# Fitting a minibinder to mini-chromosome maintenance complex-binding protein

This site on mini-chromosome maintenance complex-binding protein poses a mixed chemical problem. Its helices display leucines and valines, which suit nonpolar partners, beside arginines, whose charge needs water or a polar partner. A binder has to cover the first kind of surface while accommodating the second.

Target sequence: MGALLTASLPSLLNKFRVYIGLLRLLDYSISEEITKAVEDDFVDMRKNDPQSITADDLHRLLVVARLLSLSAGQKTLSRERWQRAKELELQRNNRLQEQKYINGNEL

Starting binder: SMSLLERLKEMIEYKEENEEEFGADFAEVAKDQLEDMEITGEPDEDYLEVLFNAFEAKKKEIN

A model of the two together, with the target as the first chain:
């Protein structure tokens, strides 16, 4: 597990591109335009908090984005669905952080 | 009616028989939602709607 505890940005972007290649096995693809938008978002996220995004976080965002595309009957990722995936994950993380704070105070 | 827990378990089990068509994505998200519900005590309805709609859409494509 130590290999990914503090992933560099270049390492993170490389794992993202490997993942995009593997998605084609699932009859799903991300265009170069959307790939660039996703990469730019990762750069921005790391700029705001260098420890805030890991390979697992990146993978989870991409999974949710694929599920949104599937729910709409699509085999590609749109900008709109990528933004929605980010919103869903942000809201999820906020709920979890708030609840852990509450549970810690009660225990 | 079918509970949220039963629907999530269905997704996890269905992946094991159909991994090539679904991938790990459905099982991973379903397990995350089960863990989240243990922490929050409540389902995340927006998230679950996406998950269930995607699952049903993919099942329909296979069948």
């Amino acid at each position: 597990m130590g290999a990914l505890l503090t992933a560099s940005l270049p390492s993170l972007l490389n794992k993202f591109r490997v993942y995009i290649g593997l998605l084609r096995l699932l009859d799903y693809s991300i265009s170069e335009e959307i790939t660039k938008a996703v990469e730019d978002d990762f750069v921005d996220m790391r700029k705001n908090d260098p420890q805030s995004i890991t390979a697992d976080d990146l993978h989870r965002l991409l999974v949710v984005a694929r599920l949104l595309s599937l729910s709409a009957g699509q085999k590609t990722l749109s900008r709109e669905r990528w933004q929605r995936a980010k919103e869903l994950e942000l809201q999820r993380n906020n709920r979890l952080q708030e609840q852990k704070y509450i549970n810690g105070n009660e225990l | 009616s079918m509970s949220l827990l039963e629907r999530l378990k269905e997704m996890i089990e269905y992946k094991e028989e159909n991994e090539e068509e679904f991938g790990a994505d459905f099982a991973e998200v379903a397990k995350d939602q089960l863990e989240d519900m243990e922490i929050t005590g409540e389902p995340d309805e927006d998230y679950l709607e996406v998950l269930f709609n995607a699952f049903e859409a993919k099942k329909k494509e296979i069948n």

All structures and binding outcomes here are computed, and none is measured. Each design is compared with the reference, the best binder so far, which at first is the starting sequence.

## Glu21→Asp + Phe26→Trp + Lys58→Arg

Computationally, this combination is predicted to strengthen binding greatly. In helix 2, the binder's Phe26 touches target Leu67 and Leu70, whereas Trp26 keeps only Leu67. Positions 21 and 58 make no lasting contact before or after. The binder's loop gains contacts with target Leu26 and Arg66, which may help, but no single substitution can take the credit. This design becomes the reference.

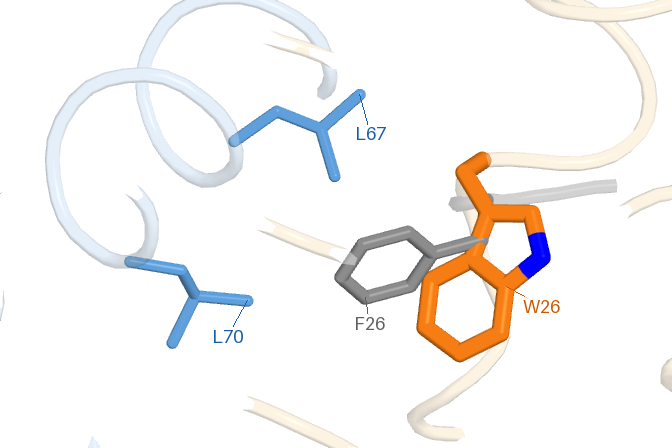
Phe26→Trp beside target Leu67 and Leu70, with the old side chain gray, the new one orange and target residues blue. These views use one predicted model apiece and draw its polar contacts as dashes; the description keeps to bonds found in a majority of the models.

## Asp25→Glu + Val29→Tyr + Asn53→His

For these substitutions, the model expects binding to fall sharply, and it finds no reliable placement. In the reference, binder Asp25 pairs with target Arg66, Asn53 rests on target Ser71, and Val29 grazes target Val63, Val64 and Leu67. A tyrosine may be too bulky there. The reference stands.

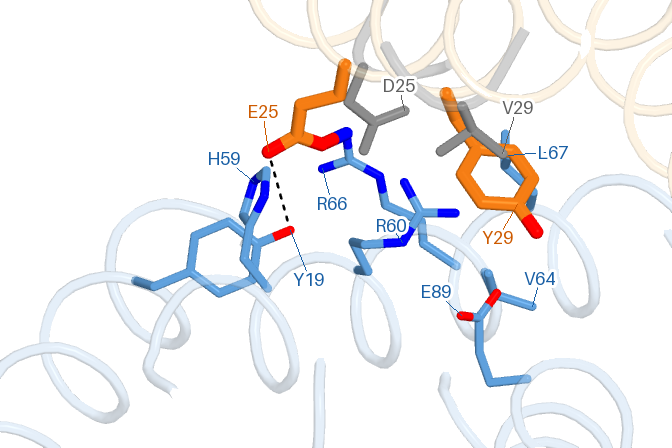
Asp25→Glu + Val29→Tyr near target His59, Arg60, Arg66 and Leu67.

## Leu5→Lys + Lys15→Leu + Glu19→Pro

With this trio, the binder may well bind more avidly, a predicted gain that makes it the reference. None of the three positions holds a target contact before or after, so the effect is presumably indirect, perhaps through proline stiffening the loop. Binder Asp25 trades its salt bridge with target Arg66 for hydrogen bonds to target Tyr19 and His59.

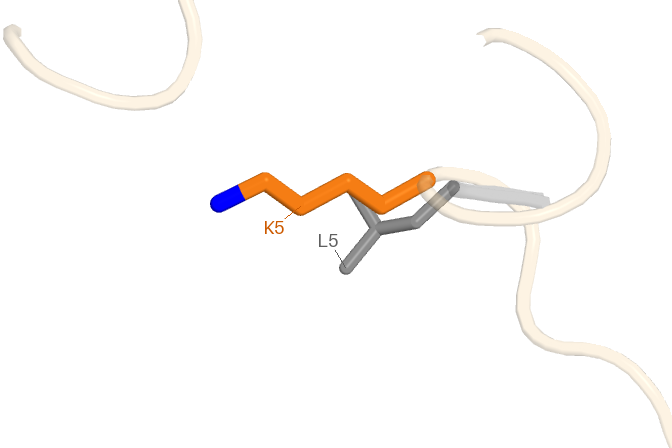
Leu5→Lys, with no target residue near enough to draw.

## Gly23→Glu + Glu42→Arg + Glu61→Asp

As I read the prediction, this set is a non-event for binding. The binder's new Glu23 forms a salt bridge with target Arg66, but the shorter Asp61 loses one with target Lys75. Binder Arg42 gains a backbone hydrogen bond with target Arg95 while bringing two positive charges together. Gains and losses may cancel, and the reference is unchanged.

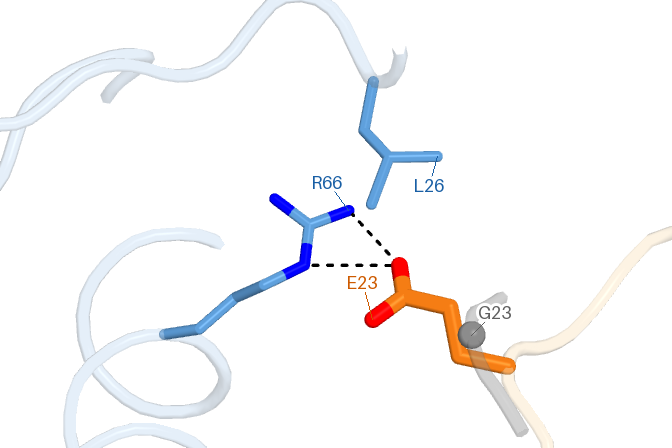
Gly23→Glu beside target Leu26 and Arg66.

## Asp21→Asn + Asp36→Gly + Tyr47→Ser

If these substitutions are made, predicted binding is much poorer, with no dependable complex. Binder Asp21 only brushes the target, but Asp36 pairs with target Arg92. Tyr47, in helix 3, lies against target Leu88 and Arg92 and hydrogen-bonds to target Arg60 and Glu89. Glycine and serine probably cannot replace that much chemistry. The reference stays.

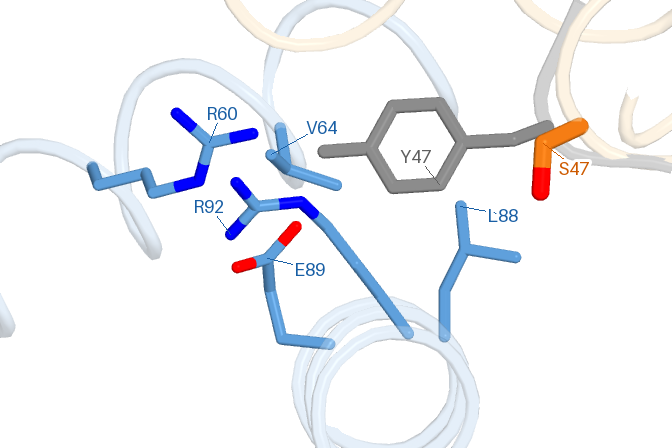
Tyr47→Ser, overlaid on the reference pose, among target Arg60, Leu88, Glu89 and Arg92.

## Asp32→Glu + Asp36→Glu + Glu42→Asp

This variant is modelled to bind far worse, although every charge is conserved. Binder positions 32 and 36 keep their salt bridges with target Arg60 and Arg92, and Asp42 adds one with target Arg95. Elsewhere, binder Phe22, Val29 and Ile39 each lose a contact, but that hardly explains so large a drop. The variant is discarded.

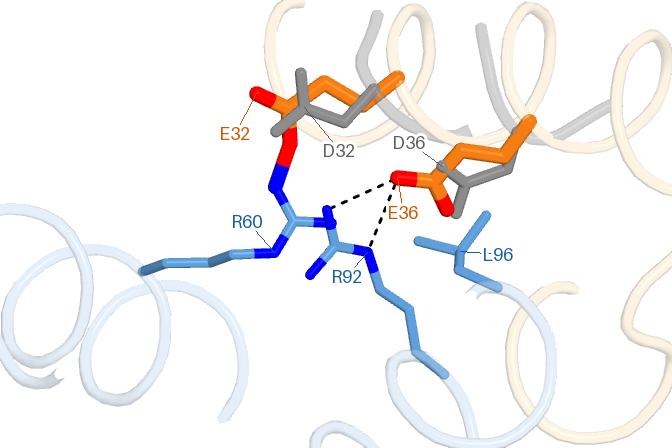
Asp36→Glu + Asp32→Glu facing target Arg60, Arg92 and Leu96.

## Gln33→Arg + Leu51→Lys + Asn53→Asp

These changes are predicted to weaken binding severely, leaving the binder's position uncertain. Binder Gln33 sits at the edge of target Arg92, where another arginine could be repelled. Lys51 would put a charge where leucine skims target Leu67, and Asp53 alters the partner of target Ser71. None is kept.

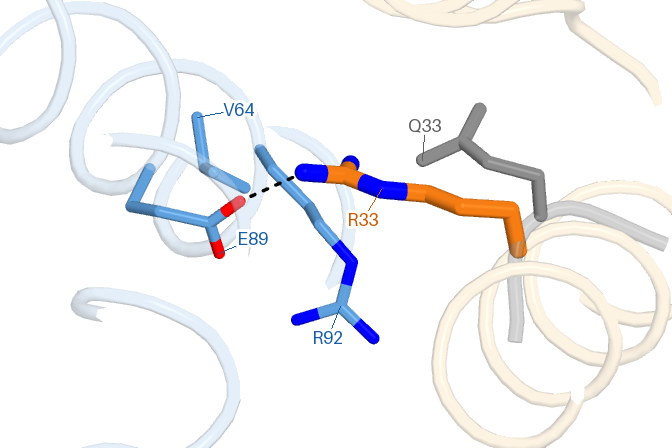
Gln33→Arg near target Val64, Glu89 and Arg92.

## Phe22→Ile + Tyr47→Trp + Leu51→Met

Here the model expects a steep fall in binding. Binder Ile22 reaches target Leu67 but lacks Phe22's backbone bond to target Arg66, and Met51 makes no lasting contact. Trp47 loses both of tyrosine's hydrogen bonds and only skims the site, suggesting that an aromatic ring alone is insufficient. The reference holds.

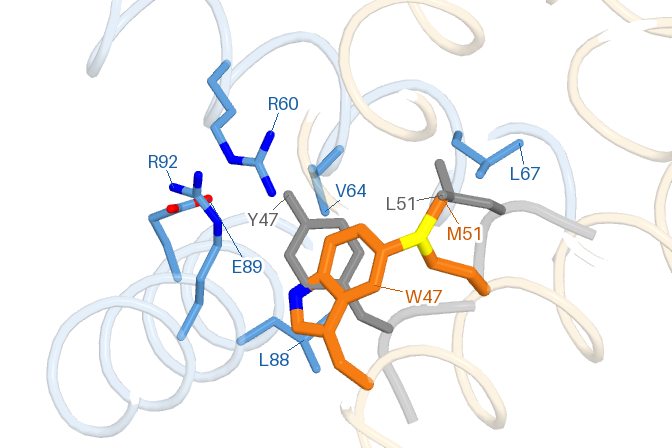
Tyr47→Trp + Leu51→Met near target Arg60, Leu67, Leu88 and Glu89.

## Asp25→Phe + Asp44→Tyr + Tyr47→Ile

With these three, the binder is expected to bind much less avidly, and its pose shifts. Binder Phe25 still touches target His59 but cannot make aspartate's hydrogen bonds. Tyr44 finds target Gln91 while giving up the salt bridge with target Arg95, and Ile47 scarcely engages tyrosine's partners. The lost polar pairings are a plausible cause, and the design is dropped.

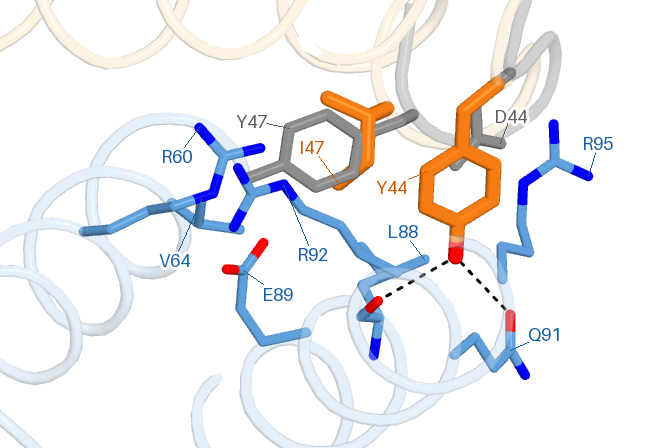
Tyr47→Ile + Asp44→Tyr near target Glu89, Gln91, Arg92 and Arg95.

## Asp21→Glu + Thr40→Val + Val50→Ala

I read this prediction as a loss for binding. Binder Glu21 has no stable partner, and Val40 settles against target Arg95. Binder Val50 covers target Leu67 and Leu68, whereas Ala50 meets target Leu88 instead, so the smaller side chain may leave the leucine pair poorly covered. The reference remains.

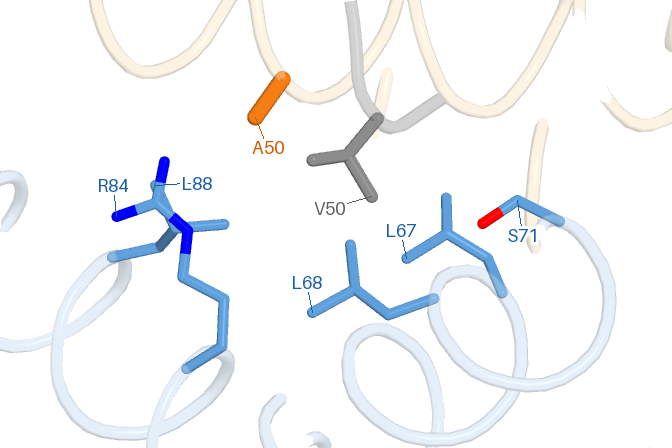
Val50→Ala near target Leu67, Leu68 and Leu88.

## Glu42→Gln + Tyr47→Trp + Asn53→Met

Once these are introduced, modelled binding is far poorer, and no convincing pose emerges. Gln42 removes a binder charge near target Arg95, and Met53 replaces the small polar partner of target Ser71. Trp47 appears in a second weak design, again with companions that could share the blame. Nothing is carried forward.

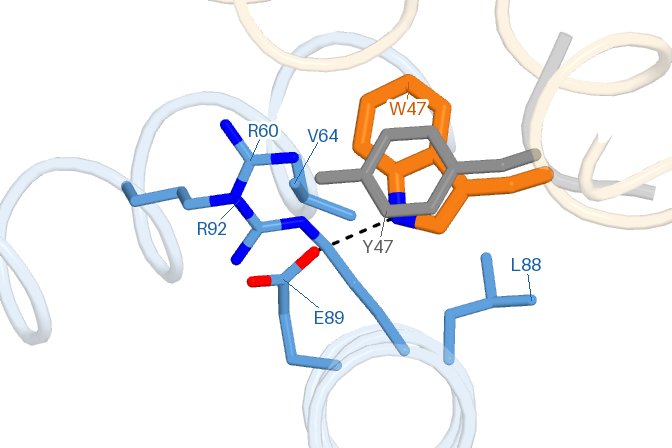
Tyr47→Trp among target Arg60, Leu88, Glu89 and Arg92.

## Asp25→Glu + Trp26→Phe + Asp32→Glu

This variant is computed to bind better and becomes the reference. The longer binder Glu32 pairs with both Arg60 and Arg92 on the target, where aspartate reaches only Arg60. Glu25 keeps its hydrogen bond to target His59 but not Tyr19, and Phe26 keeps target Leu67 but not Leu70. Binder Arg58 also pairs with target Asp27. Each glutamate appears earlier in a much weaker design, so its companions evidently matter.

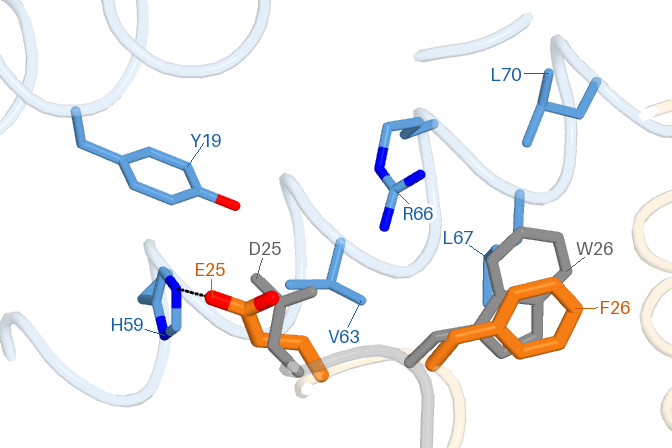
Asp25→Glu + Trp26→Phe near target His59, Val63, Leu67 and Leu70.

## Pro43→Gly + Asp44→Glu + Arg58→Gly

The computation predicts that this set weakens binding drastically, and it yields no trustworthy complex. Gly43 may loosen the binder loop that presents Asp44 to target Arg95, while Glu44 changes the acid's reach. Gly58 removes the partner of target Asp27 and could destabilize helix 3. The reference is retained.

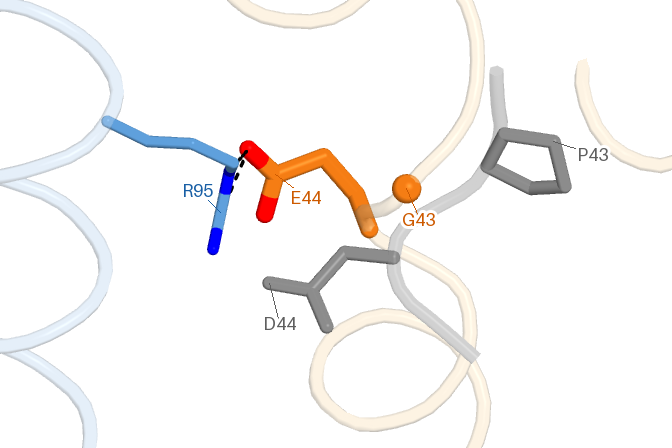
Asp44→Glu + Pro43→Gly beside target Arg95.

## Glu20→Lys + Glu32→Lys + Glu61→Lys

For these charge reversals, the model expects binding to fall. Binder Lys32 loses both arginine salt bridges and sits near the like charge of target Arg92, the likeliest cost. Lys61 leaves target Lys75, and Lys20 has no lasting contact. The reference stands.

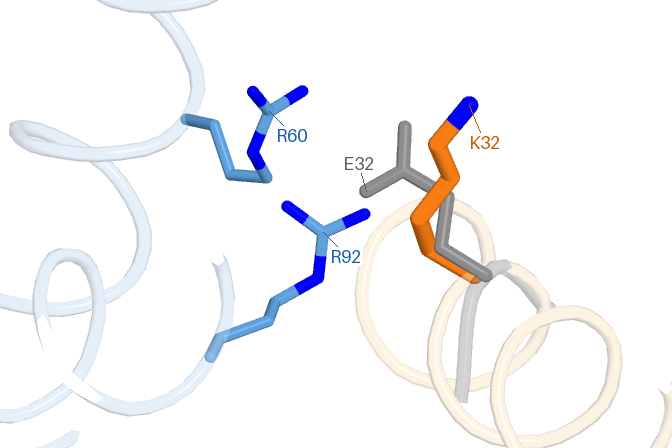
Glu32→Lys facing target Arg60 and Arg92.

## Ala24→Glu + Ile39→Glu + Glu61→Leu

This design is predicted to bind less avidly. Binder Ile39 nestles against target Leu96 and Gln99, but Glu39 only grazes them, plausibly because a carboxylate is a poor match for leucine. Leu61 gives up target Lys75, and position 24 stays out of contact. The design is set aside.

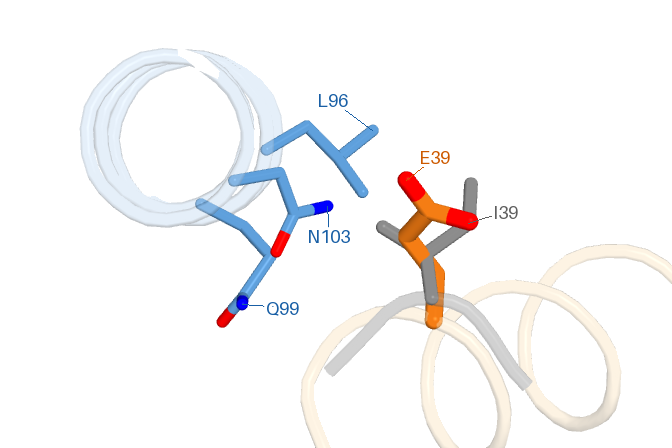
Ile39→Glu near target Leu96, Gln99 and Asn103.

## Glu32→Trp + Gln33→Glu + Ile39→Tyr

By my reading, this is a large predicted loss, with no well-defined pose. Binder Trp32 cannot form glutamate's two salt bridges, and Tyr39 may fit poorly against target Leu96. Glu33 could in principle suit nearby target Arg92, but it does not rescue the set. The reference is unchanged.

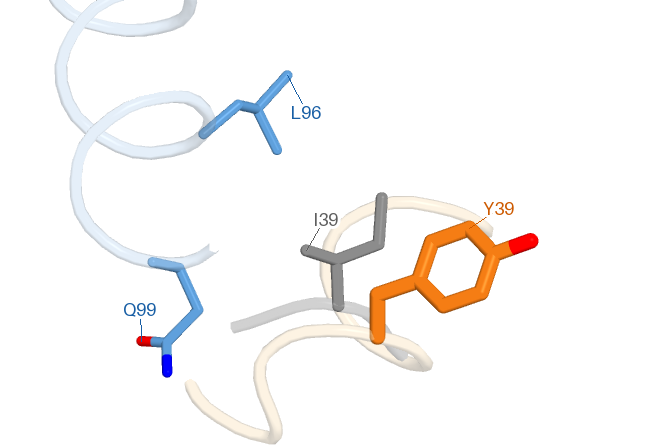
Ile39→Tyr, overlaid on the reference pose, beside target Leu96 and Gln99.

## Glu25→Ser + Asp36→Ser + Leu51→Phe

If these are made, the model suggests binding is likely to be poorer. Binder Ser25 still hydrogen-bonds to target His59 but no longer covers target Val63. Ser36 reduces the salt bridge with target Arg92 to a hydrogen bond. Phe51 makes fuller contact with target Leu67, apparently too little to compensate, so the reference stays.

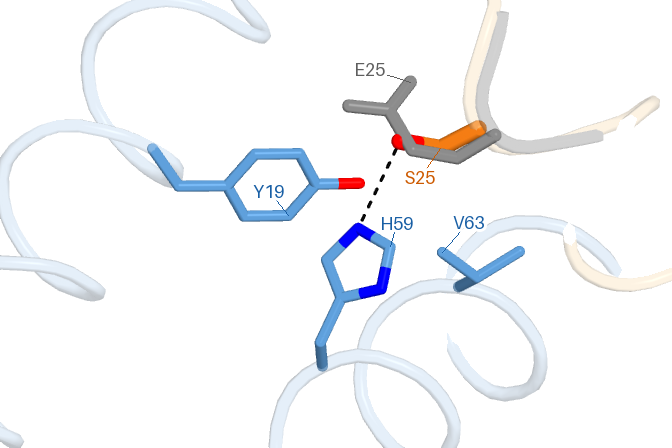
Glu25→Ser near target Tyr19, His59 and Val63.

## What this target wants from a binder

The best design, predicted to bind far better than the start and with a confident interface, carries Leu5→Lys + Lys15→Leu + Glu19→Pro + Glu21→Asp + Asp25→Glu + Asp32→Glu + Lys58→Arg.

Final binder: SMSLKERLKEMIEYLEENPEDFGAEFAEVAKEQLEDMEITGEPDEDYLEVLFNAFEARKKEIN

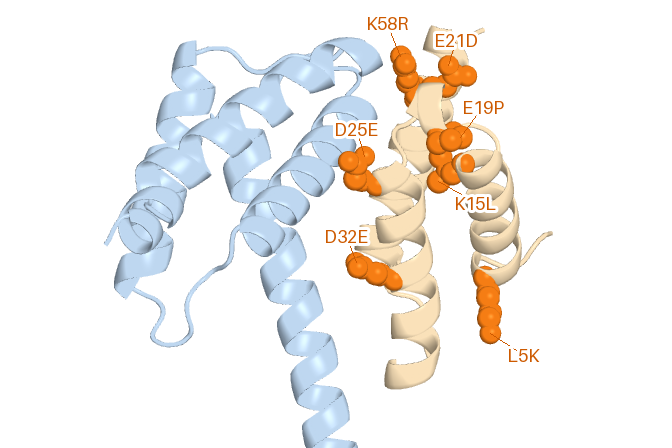
The final complex, with the target pale blue, the binder pale orange and side chains that differ from the start as orange spheres.

Because the substitutions come in groups, these preferences are inferences. The predictions favor acids facing the target's arginines: binder Glu32 for Arg60 and Arg92, Asp36 for Arg92, and Glu42 and Asp44 for Arg95. Binder Glu25 suits target His59, and Arg58 complements target Asp27.

They also favor nonpolar cover, with binder Phe26, Val29, Val50 and Ala54 over target Leu67, Leu68 and Leu70, and binder Ile39 against target Leu96. Binder Tyr47 supplies both a ring and hydrogen bonds, and every design that replaces it fares far worse.

On the binder, the predictions argue against a positive charge at 32, large aromatics at 29 or 32, an acid or tyrosine at 39, and shrinking 36 or 50. Even substitutions that preserve charge need checking in combination.